The binder covered a patch of the 8-oxo-dGTPase Bsu YtkD, from Bacillaceae, where a helix lies alongside β-strands. Aromatic and aliphatic side chains share this surface with several acidic ones.

Target sequence: MIQCMDQNGCLVQLRLGEDFIVEPEHVLVFCRFEQEWLVTNHCNRGLEFPGGKKERGESLEEAAFREVWEETGAILSQLKYCGFYVVNEIDHEFHKAIFFAEVIDVEQKEDYGETTGPVLVKQFPKTIKHDNRYSFIMKDDVLPATLSWLKREGLIT

Starting sequence of the 64-residue minibinder: QATAAIEYLEERLERLIKKLSPNQKNLAEQLDKALKRIKKTGDDEKALEKLQKIIEFAQAIISR

Co-folded model of the target and the binder:
């Protein structure tokens, strides 16, 4: 288990390679396309991996496919569960599932909802925590820990 | 030959997509999009690899 604080001062508890006990309400999808990271540009938060809240009657995998499609137009050829993390707020715990996805192609859409569509990033900046282009979601230890785990699992080089 | 194996796996994926429950319509649509893109690649080795991975995923979902 990895523990850290997010930008809002909330405790984050990350478990990679482990099954959840409480079903997550949200998904976060680490999308890989042709040796680059596929992120989206959220209109209010900035650059971030696609994700969002699971809808009623939807599995986590269905939510991952839907959110990636809605926010980026990416078409996935693989989706792998990586683990989960919990964000501890005063009155509520947010449970988030982490997936890794391989992208086969990206369709251009007319509407990306709350985002402006896909952005490809070859390498995240080493100083991402101070980079105003990036969403606060990308600025805690979940990102580097998950990238290291993906490398150890042989999913990325 | 790779062409025959690819056609077999494409047909298998089509059958797996049809086995998805009615409340999984969005997932079925996304998997069908992936199948159509794989059919357009023109690199048999890449197509075979992608078909094997996406069939494994679809089978795991149905087995739940």
């Amino acid at each position: 288990m990895i523990q850290c604080m997010d930008q809002n001062g909330c405790l984050v508890q990350l478990r990679l390679g482990e099954d959840f006990i409480v079903e997550p309400e949200h998904v976060l999808v680490f999308c890989r396309f042709e040796q680059e990271w596929l992120v989206t540009n959220h209109c209010n938060r900035g650059l971030e991996f696609p994700g969002g809240k699971k809808e009623r009657g939807e599995s986590l995998e269905e939510a991952a496919f839907r959110e990636v499609w809605e926010e980026t137009g990416a078409i996935l050829s693989q989706l792998k569960y990586c683990g989960f993390y919990v964000v501890n707020e005063i009155d509520h715990e947010f449970h988030k599932a982490i997936f890794f996805a391989e992208v086969i192609d990206v369709e251009q859409k007319e509407d990306y909802g709350e985002t402006t569509g896909p952005v490809l990033v070859k390498q995240f900046p080493k100083t991402i925590k101070h980079d105003n282009r990036y969403s606060f979601i990308m600025k805690d230890d979940v990102l580097p820990a998950t990238l290291s785990w993906l490398k150890r699992e042989g999913l990325i080089t | 030959q790779a062409t025959a194996a690819i056609e077999y796996l494409e047909e298998r994926l089509e059958r797996l997509i049809k086995k998805l429950s009615p409340n999984q319509k969005n997932l079925a649509e996304q998997l069908d999009k992936a199948l159509k893109r794989i059919k357009k690649t023109g690199d048999d080795e890449k197509a075979l690899e992608k078909l094997q991975k996406i069939i494994e995923f679809a089978q795991a979902i149905i087995s739940r």

All structures and binding outcomes described here were computed rather than measured. Each variant was made from, and compared with, the best design up to that point, termed the baseline. A mutation was carried forward only if it improved on that design.

## Gln24Phe

In the starting binder, Gln24 lay in the loop before helix 2, against the target's Glu62. Predicted binding was weaker with phenylalanine. The ring still met Glu62, but was probably a poorer neighbour for a carboxylate than the polar amide had been.

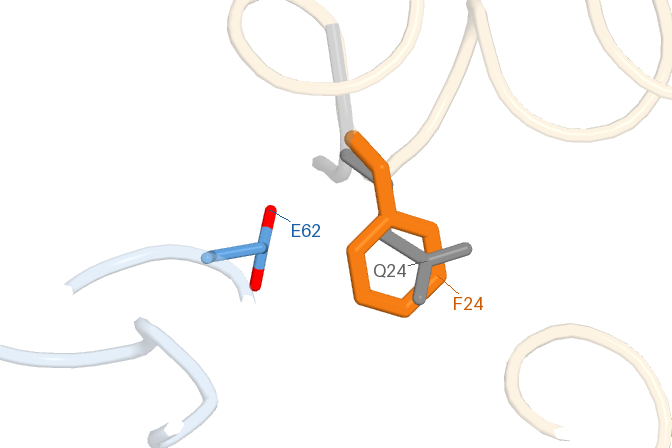
Gln24Phe, with the old side chain in gray, the new one in orange and the target's Glu62 in blue. These views use one predicted model apiece and draw its polar contacts as dashes; a bond that most other predictions lack is treated as absent in the text.

## Lys33Tyr

Lys33, on binder helix 2, rested on the target's Trp69 and Ile75 and formed a salt bridge with its Glu107. Tyrosine was predicted to be strongly deleterious. The binder could no longer be placed reliably, perhaps because a rigid, neutral ring could not follow the path of the flexible lysine.

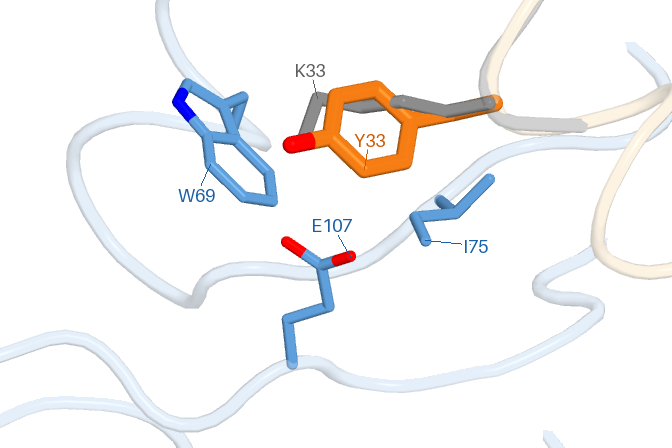
Lys33Tyr overlaid on the baseline pose, with target residues Trp69, Ile75 and Glu107.

## Ile38Phe

Further along helix 2, Ile38 made a hydrophobic contact with the target's Ile104. Computed binding went down sharply with phenylalanine, and no dependable model of the complex emerged. The larger ring may have crowded the target's strands.

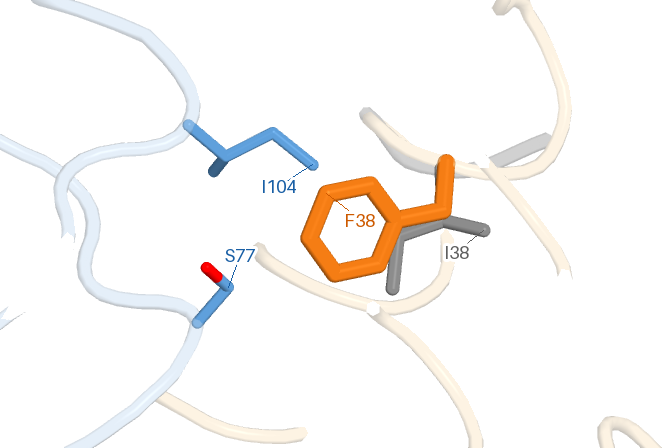
Ile38Phe overlaid on the baseline pose, with target residues Ser77 and Ile104.

## Ala34Asn

Ala34, also on helix 2, only grazed the target's Ile75, Leu76 and Ile104. Asparagine made predicted binding much weaker and left the binding mode uncertain. Alanine's small size probably let the helix approach these nonpolar residues closely, leaving little room for an amide.

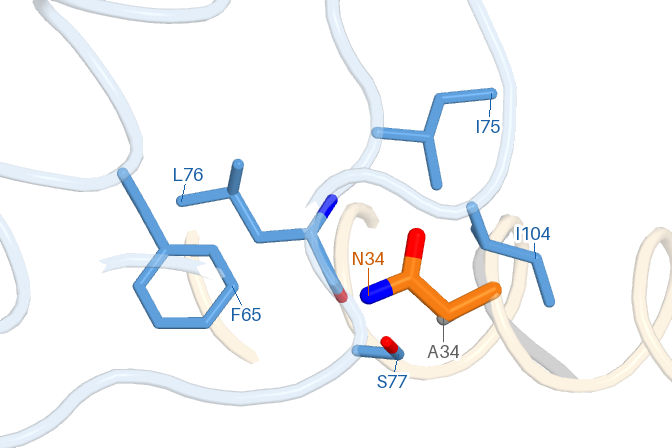
Ala34Asn overlaid on the baseline pose, with target residues Phe65, Ile75, Leu76, Ser77 and Ile104.

## Gln24Ile

The binder's Gln24, beside the target's Glu62, was next changed to isoleucine. Computed binding fell steeply, and the complex was poorly defined. A β-branched hydrocarbon offers a carboxylate no polar partner and may also have strained the loop.

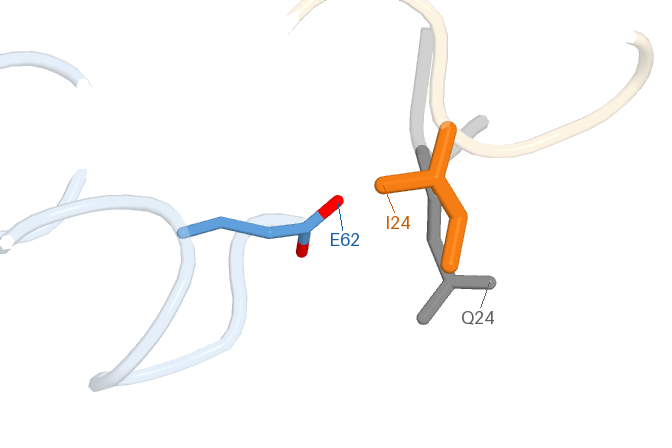
Gln24Ile, shown with the target's Glu62.

## Lys33Arg

Arginine replaced the binder's Lys33, which lay across the target's Trp69 and Ile75 and paired with its Glu107. The mutation was predicted to be deleterious. Arginine kept the packing but lost the salt bridge, which suggested that its broader charged group was less well placed to reach Glu107.

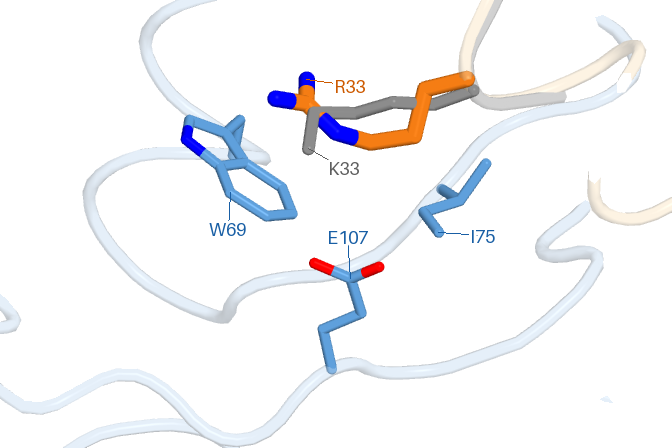
Lys33Arg, shown with target residues Trp69, Ile75 and Glu107.

## Gln24Asn

Asparagine shortened the binder's Gln24, which touched the target's Glu62, by one methylene group. Predicted binding was far weaker, and the binder's placement was unreliable. Since the amide was conserved, side-chain reach or loop conformation probably mattered as well as polarity.

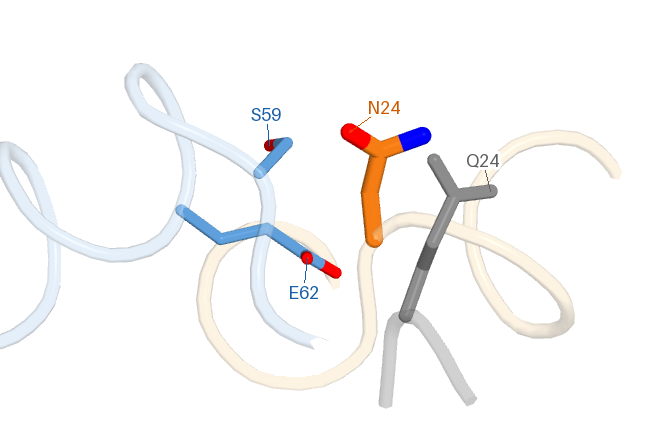
Gln24Asn, shown with target residues Ser59 and Glu62.

## Phe57Tyr

Phe57, on binder helix 3, sat against the target's Glu61, Phe65 and Leu79. Tyrosine lowered computed binding greatly, and no trustworthy pose was obtained. Its added hydroxyl may have clashed, or been buried without a hydrogen-bonding partner.

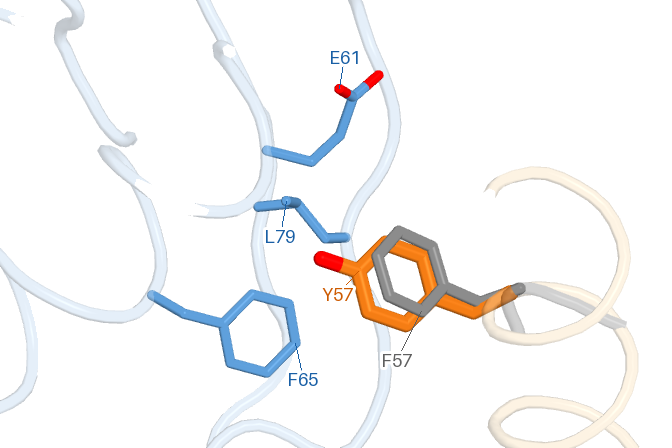
Phe57Tyr overlaid on the baseline pose, with target residues Glu61, Phe65 and Leu79.

## Arg37Leu

Arg37, on helix 2, lay along the target's Ile75 and Ile104 and formed salt bridges with its Asp105 and Glu107. With leucine, predicted binding was weaker. The new contacts could not be assigned with confidence, but the loss of positive charge beside these acidic residues was a likely cause.

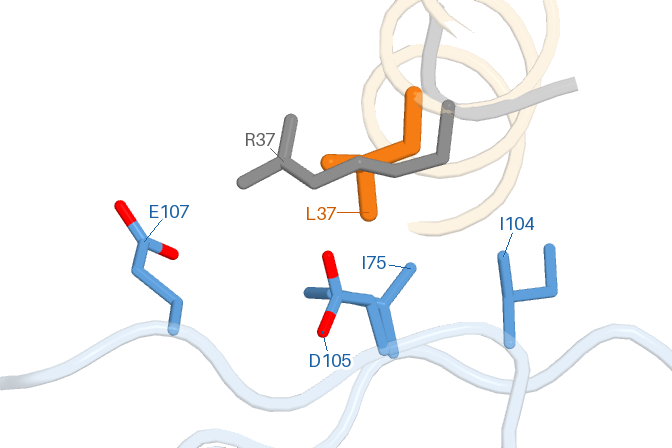
Arg37Leu, shown with target residues Ile75, Ile104, Asp105 and Glu107.

## Gln24Lys

Lysine was introduced at the binder's Gln24, next to the target's Glu62. Computed binding went up, and the variant became the baseline. Lys24 kept the contact with Glu62 and added a salt bridge to it, while the binder's Lys53 gained a hydrogen bond to the target's Gln78. A long, flexible, positive side chain apparently suited this acidic site better than the nonpolar or shorter ones had.

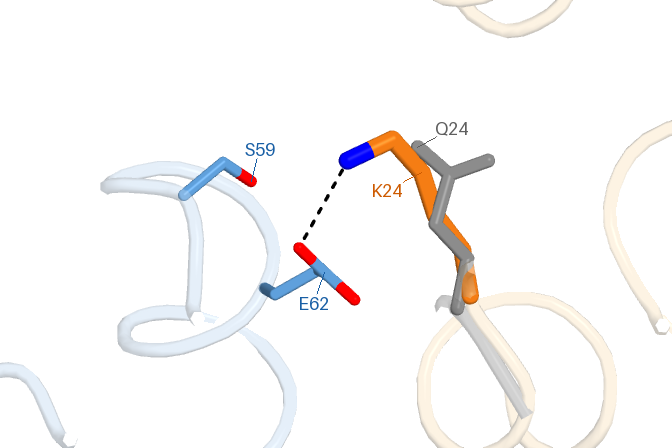
Gln24Lys, shown with target residues Ser59 and Glu62.

## Gln30Asn

Gln30, on helix 2, leaned on the target's Phe65 and Trp69. Shortening it to asparagine was predicted to be beneficial, and the mutation joined Gln24Lys in the baseline. Asn30 kept Phe65, exchanged Trp69 for the target's Leu76, and hydrogen-bonded to that residue's backbone.

Contacts with the target's Glu62 also rearranged. The binder's Lys25 and Asn26 gained hydrogen bonds to it, whereas Leu27 stopped packing against it and Lys24 lost its contact, salt bridge included. The shorter amide may have tied helix 2 to the strand and so reseated the start of the helix.

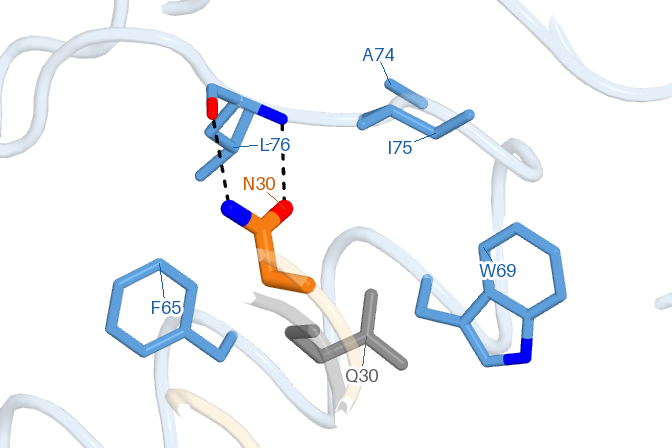
Gln30Asn, shown with target residues Phe65, Trp69, Ala74, Ile75 and Leu76.

## Lys50Tyr

In this baseline, Lys50 on helix 3 just brushed the target's Ile104. Computed binding dropped markedly with tyrosine. The ring settled against the target's Ser77 and Ile104, but the binder's Lys25 and Asn26 lost backbone-mediated hydrogen bonds with the target's Glu62. Extra bulk may have shifted the binder, buying packing at the cost of distant polar contacts.

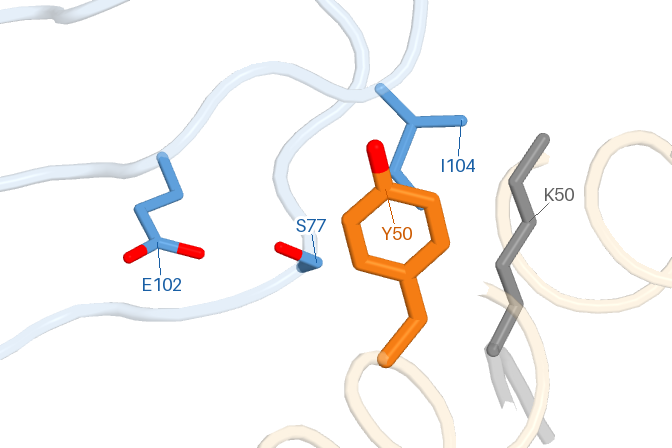
Lys50Tyr, shown with target residues Ser77, Glu102 and Ile104.

## Leu27Gln

Near the start of helix 2, Leu27 touched the target's Phe65 and hydrogen-bonded through its own backbone to the target's Glu62. Predicted binding was stronger with glutamine, which was carried forward with Gln24Lys and Gln30Asn. Gln27 preserved these contacts and added a side-chain hydrogen bond to Glu62, the probable source of the gain. Among other shifts, the binder's Arg37 lost its salt bridge with the target's Glu107 and hydrogen-bonded to the backbone of the neighbouring Val106.

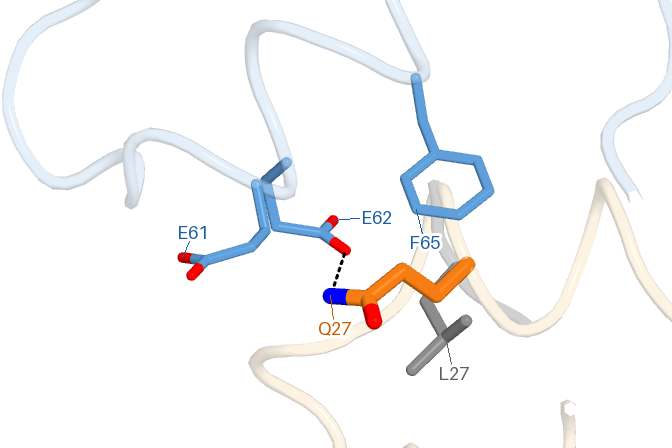
Leu27Gln, shown with target residues Glu61, Glu62 and Phe65.

## Lys33Arg in the later baseline

The binder's Lys33 still lay on the target's Trp69 and Ile75, but no longer paired with its Glu107. Arginine was predicted to be roughly neutral and was not retained. It made the same local contacts; elsewhere, the binder's Arg64 gained a salt bridge with the target's Glu61, while binder residues Lys25 and Asn26 lost hydrogen bonds to the target's Glu62. The earlier penalty had plausibly vanished because position 33 now had no salt bridge to lose.

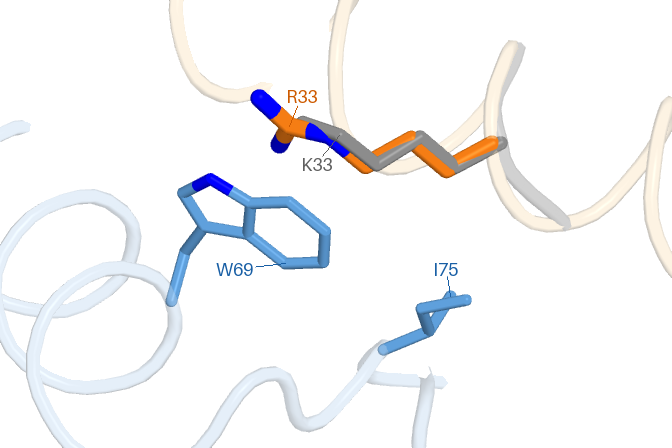
Lys33Arg, shown with target residues Trp69 and Ile75.

## Gln27Trp

Tryptophan replaced the binder's Gln27, which hydrogen-bonded to the target's Glu62 and touched its Phe65. Predicted binding was much weaker. The indole lay against the target's Glu61, Glu62 and Phe65, but hydrogen bonds from binder positions 25 to 27 to Glu62 were lost. Its bulk probably displaced the start of the helix.

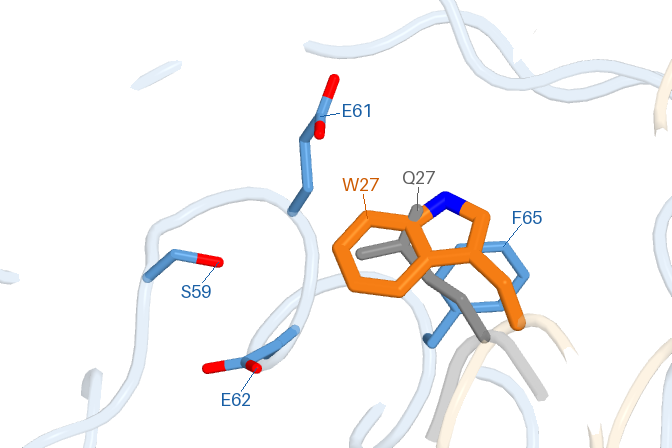
Gln27Trp, shown with target residues Ser59, Glu61, Glu62 and Phe65.

## Asn26Gln

Asn26, on binder helix 2, hydrogen-bonded with the side chain and backbone of the target's Glu62. Lengthening it to glutamine was predicted to be highly deleterious. No reliable complex was obtained, but the extra methylene may have carried the amide out of register with its partner.

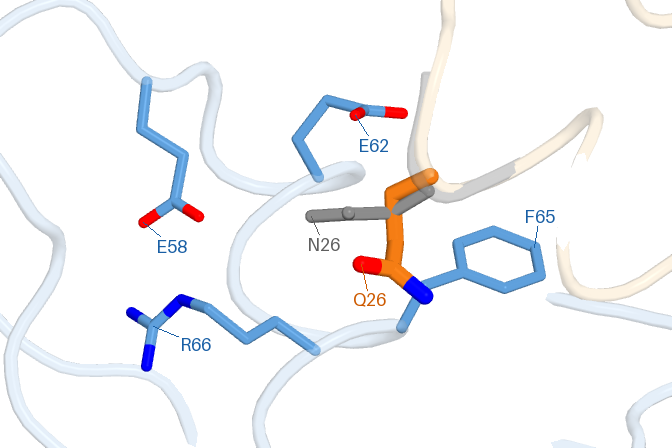
Asn26Gln overlaid on the baseline pose, with target residues Glu58, Glu62, Phe65 and Arg66.

## Lys53Ala

Lys53, on helix 3, ran past the target's Ser77 and formed a salt bridge with its Glu102. Truncation to alanine sent computed binding far down and left the pose in doubt. Alanine has neither the reach nor the charge for those contacts, and either loss could have contributed.

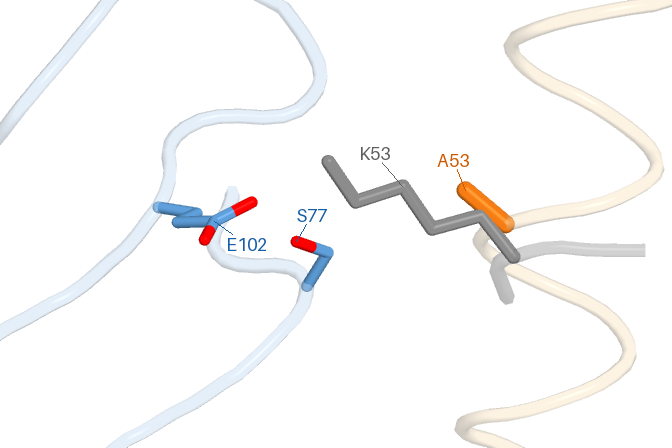
Lys53Ala overlaid on the baseline pose, with target residues Ser77 and Glu102.

## Lys33Val

Valine replaced the binder's Lys33 against the target's Trp69 and Ile75. Computed binding decreased sharply. Valine touched the same residues, and salt bridges even formed elsewhere, so the contacts explained the result only in part. The binder's Gln27 did lose its hydrogen bonds to the target's Glu62, suggesting that the short, branched residue altered how helix 2 sat.

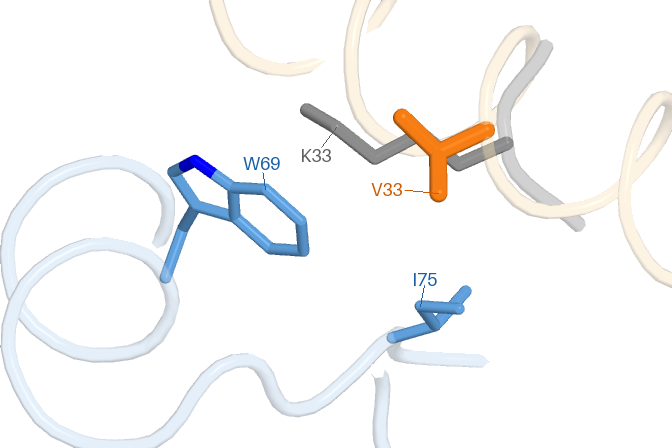
Lys33Val, shown with target residues Trp69 and Ile75.

## The final design and the target's preferences

The best design combined Gln24Lys, Leu27Gln and Gln30Asn. Its predicted binding was far stronger than that of the starting design, and its interface was modelled with confidence.

Final sequence: QATAAIEYLEERLERLIKKLSPNKKNQAENLDKALKRIKKTGDDEKALEKLQKIIEFAQAIISR

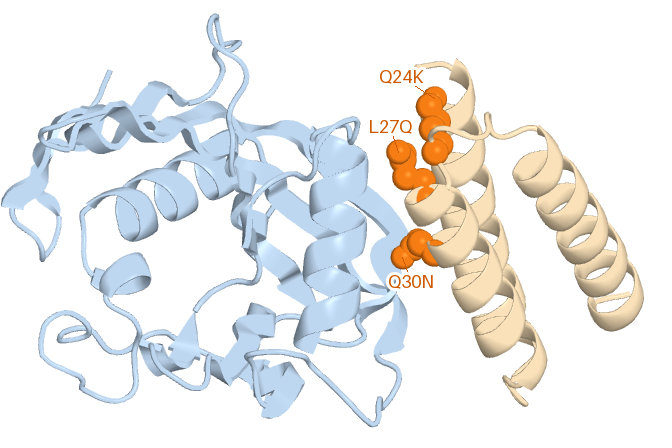
The final complex, with the target in pale blue, the binder in pale orange and the side chains that differ from the start as orange spheres.

The predictions favored precisely sized polar residues on binder helix 2. The Lys25 backbone, Asn26 and Gln27 hydrogen-bonded to the target's Glu62, while Asn30 engaged the backbone of the target's Leu76. Lysine was the preferred residue at binder position 24, although its salt bridge did not persist in the final model.

Elsewhere, the predictions favored long, positive side chains: lysine at binder position 33 over the target's Trp69 and Ile75, arginine at 37 beside its Asp105, and lysine at 53 beside its Glu102. Arginine matched lysine at 33 only in the later baseline. Hydrophobic packing was best served by keeping the binder's Phe57 against the target's Phe65 and Leu76 to Leu79, along with a small Ala34 and an aliphatic Ile38 on the binder.

The predictions disfavored new aromatic rings at binder positions 24, 27, 33, 38 and 50, a hydroxyl on Phe57, β-branched residues at 24 and 33, and neutral replacements at 37 and 53. Amide length was specific to each site: asparagine was predicted to bind better than glutamine at 26 and 30, but much worse at 24.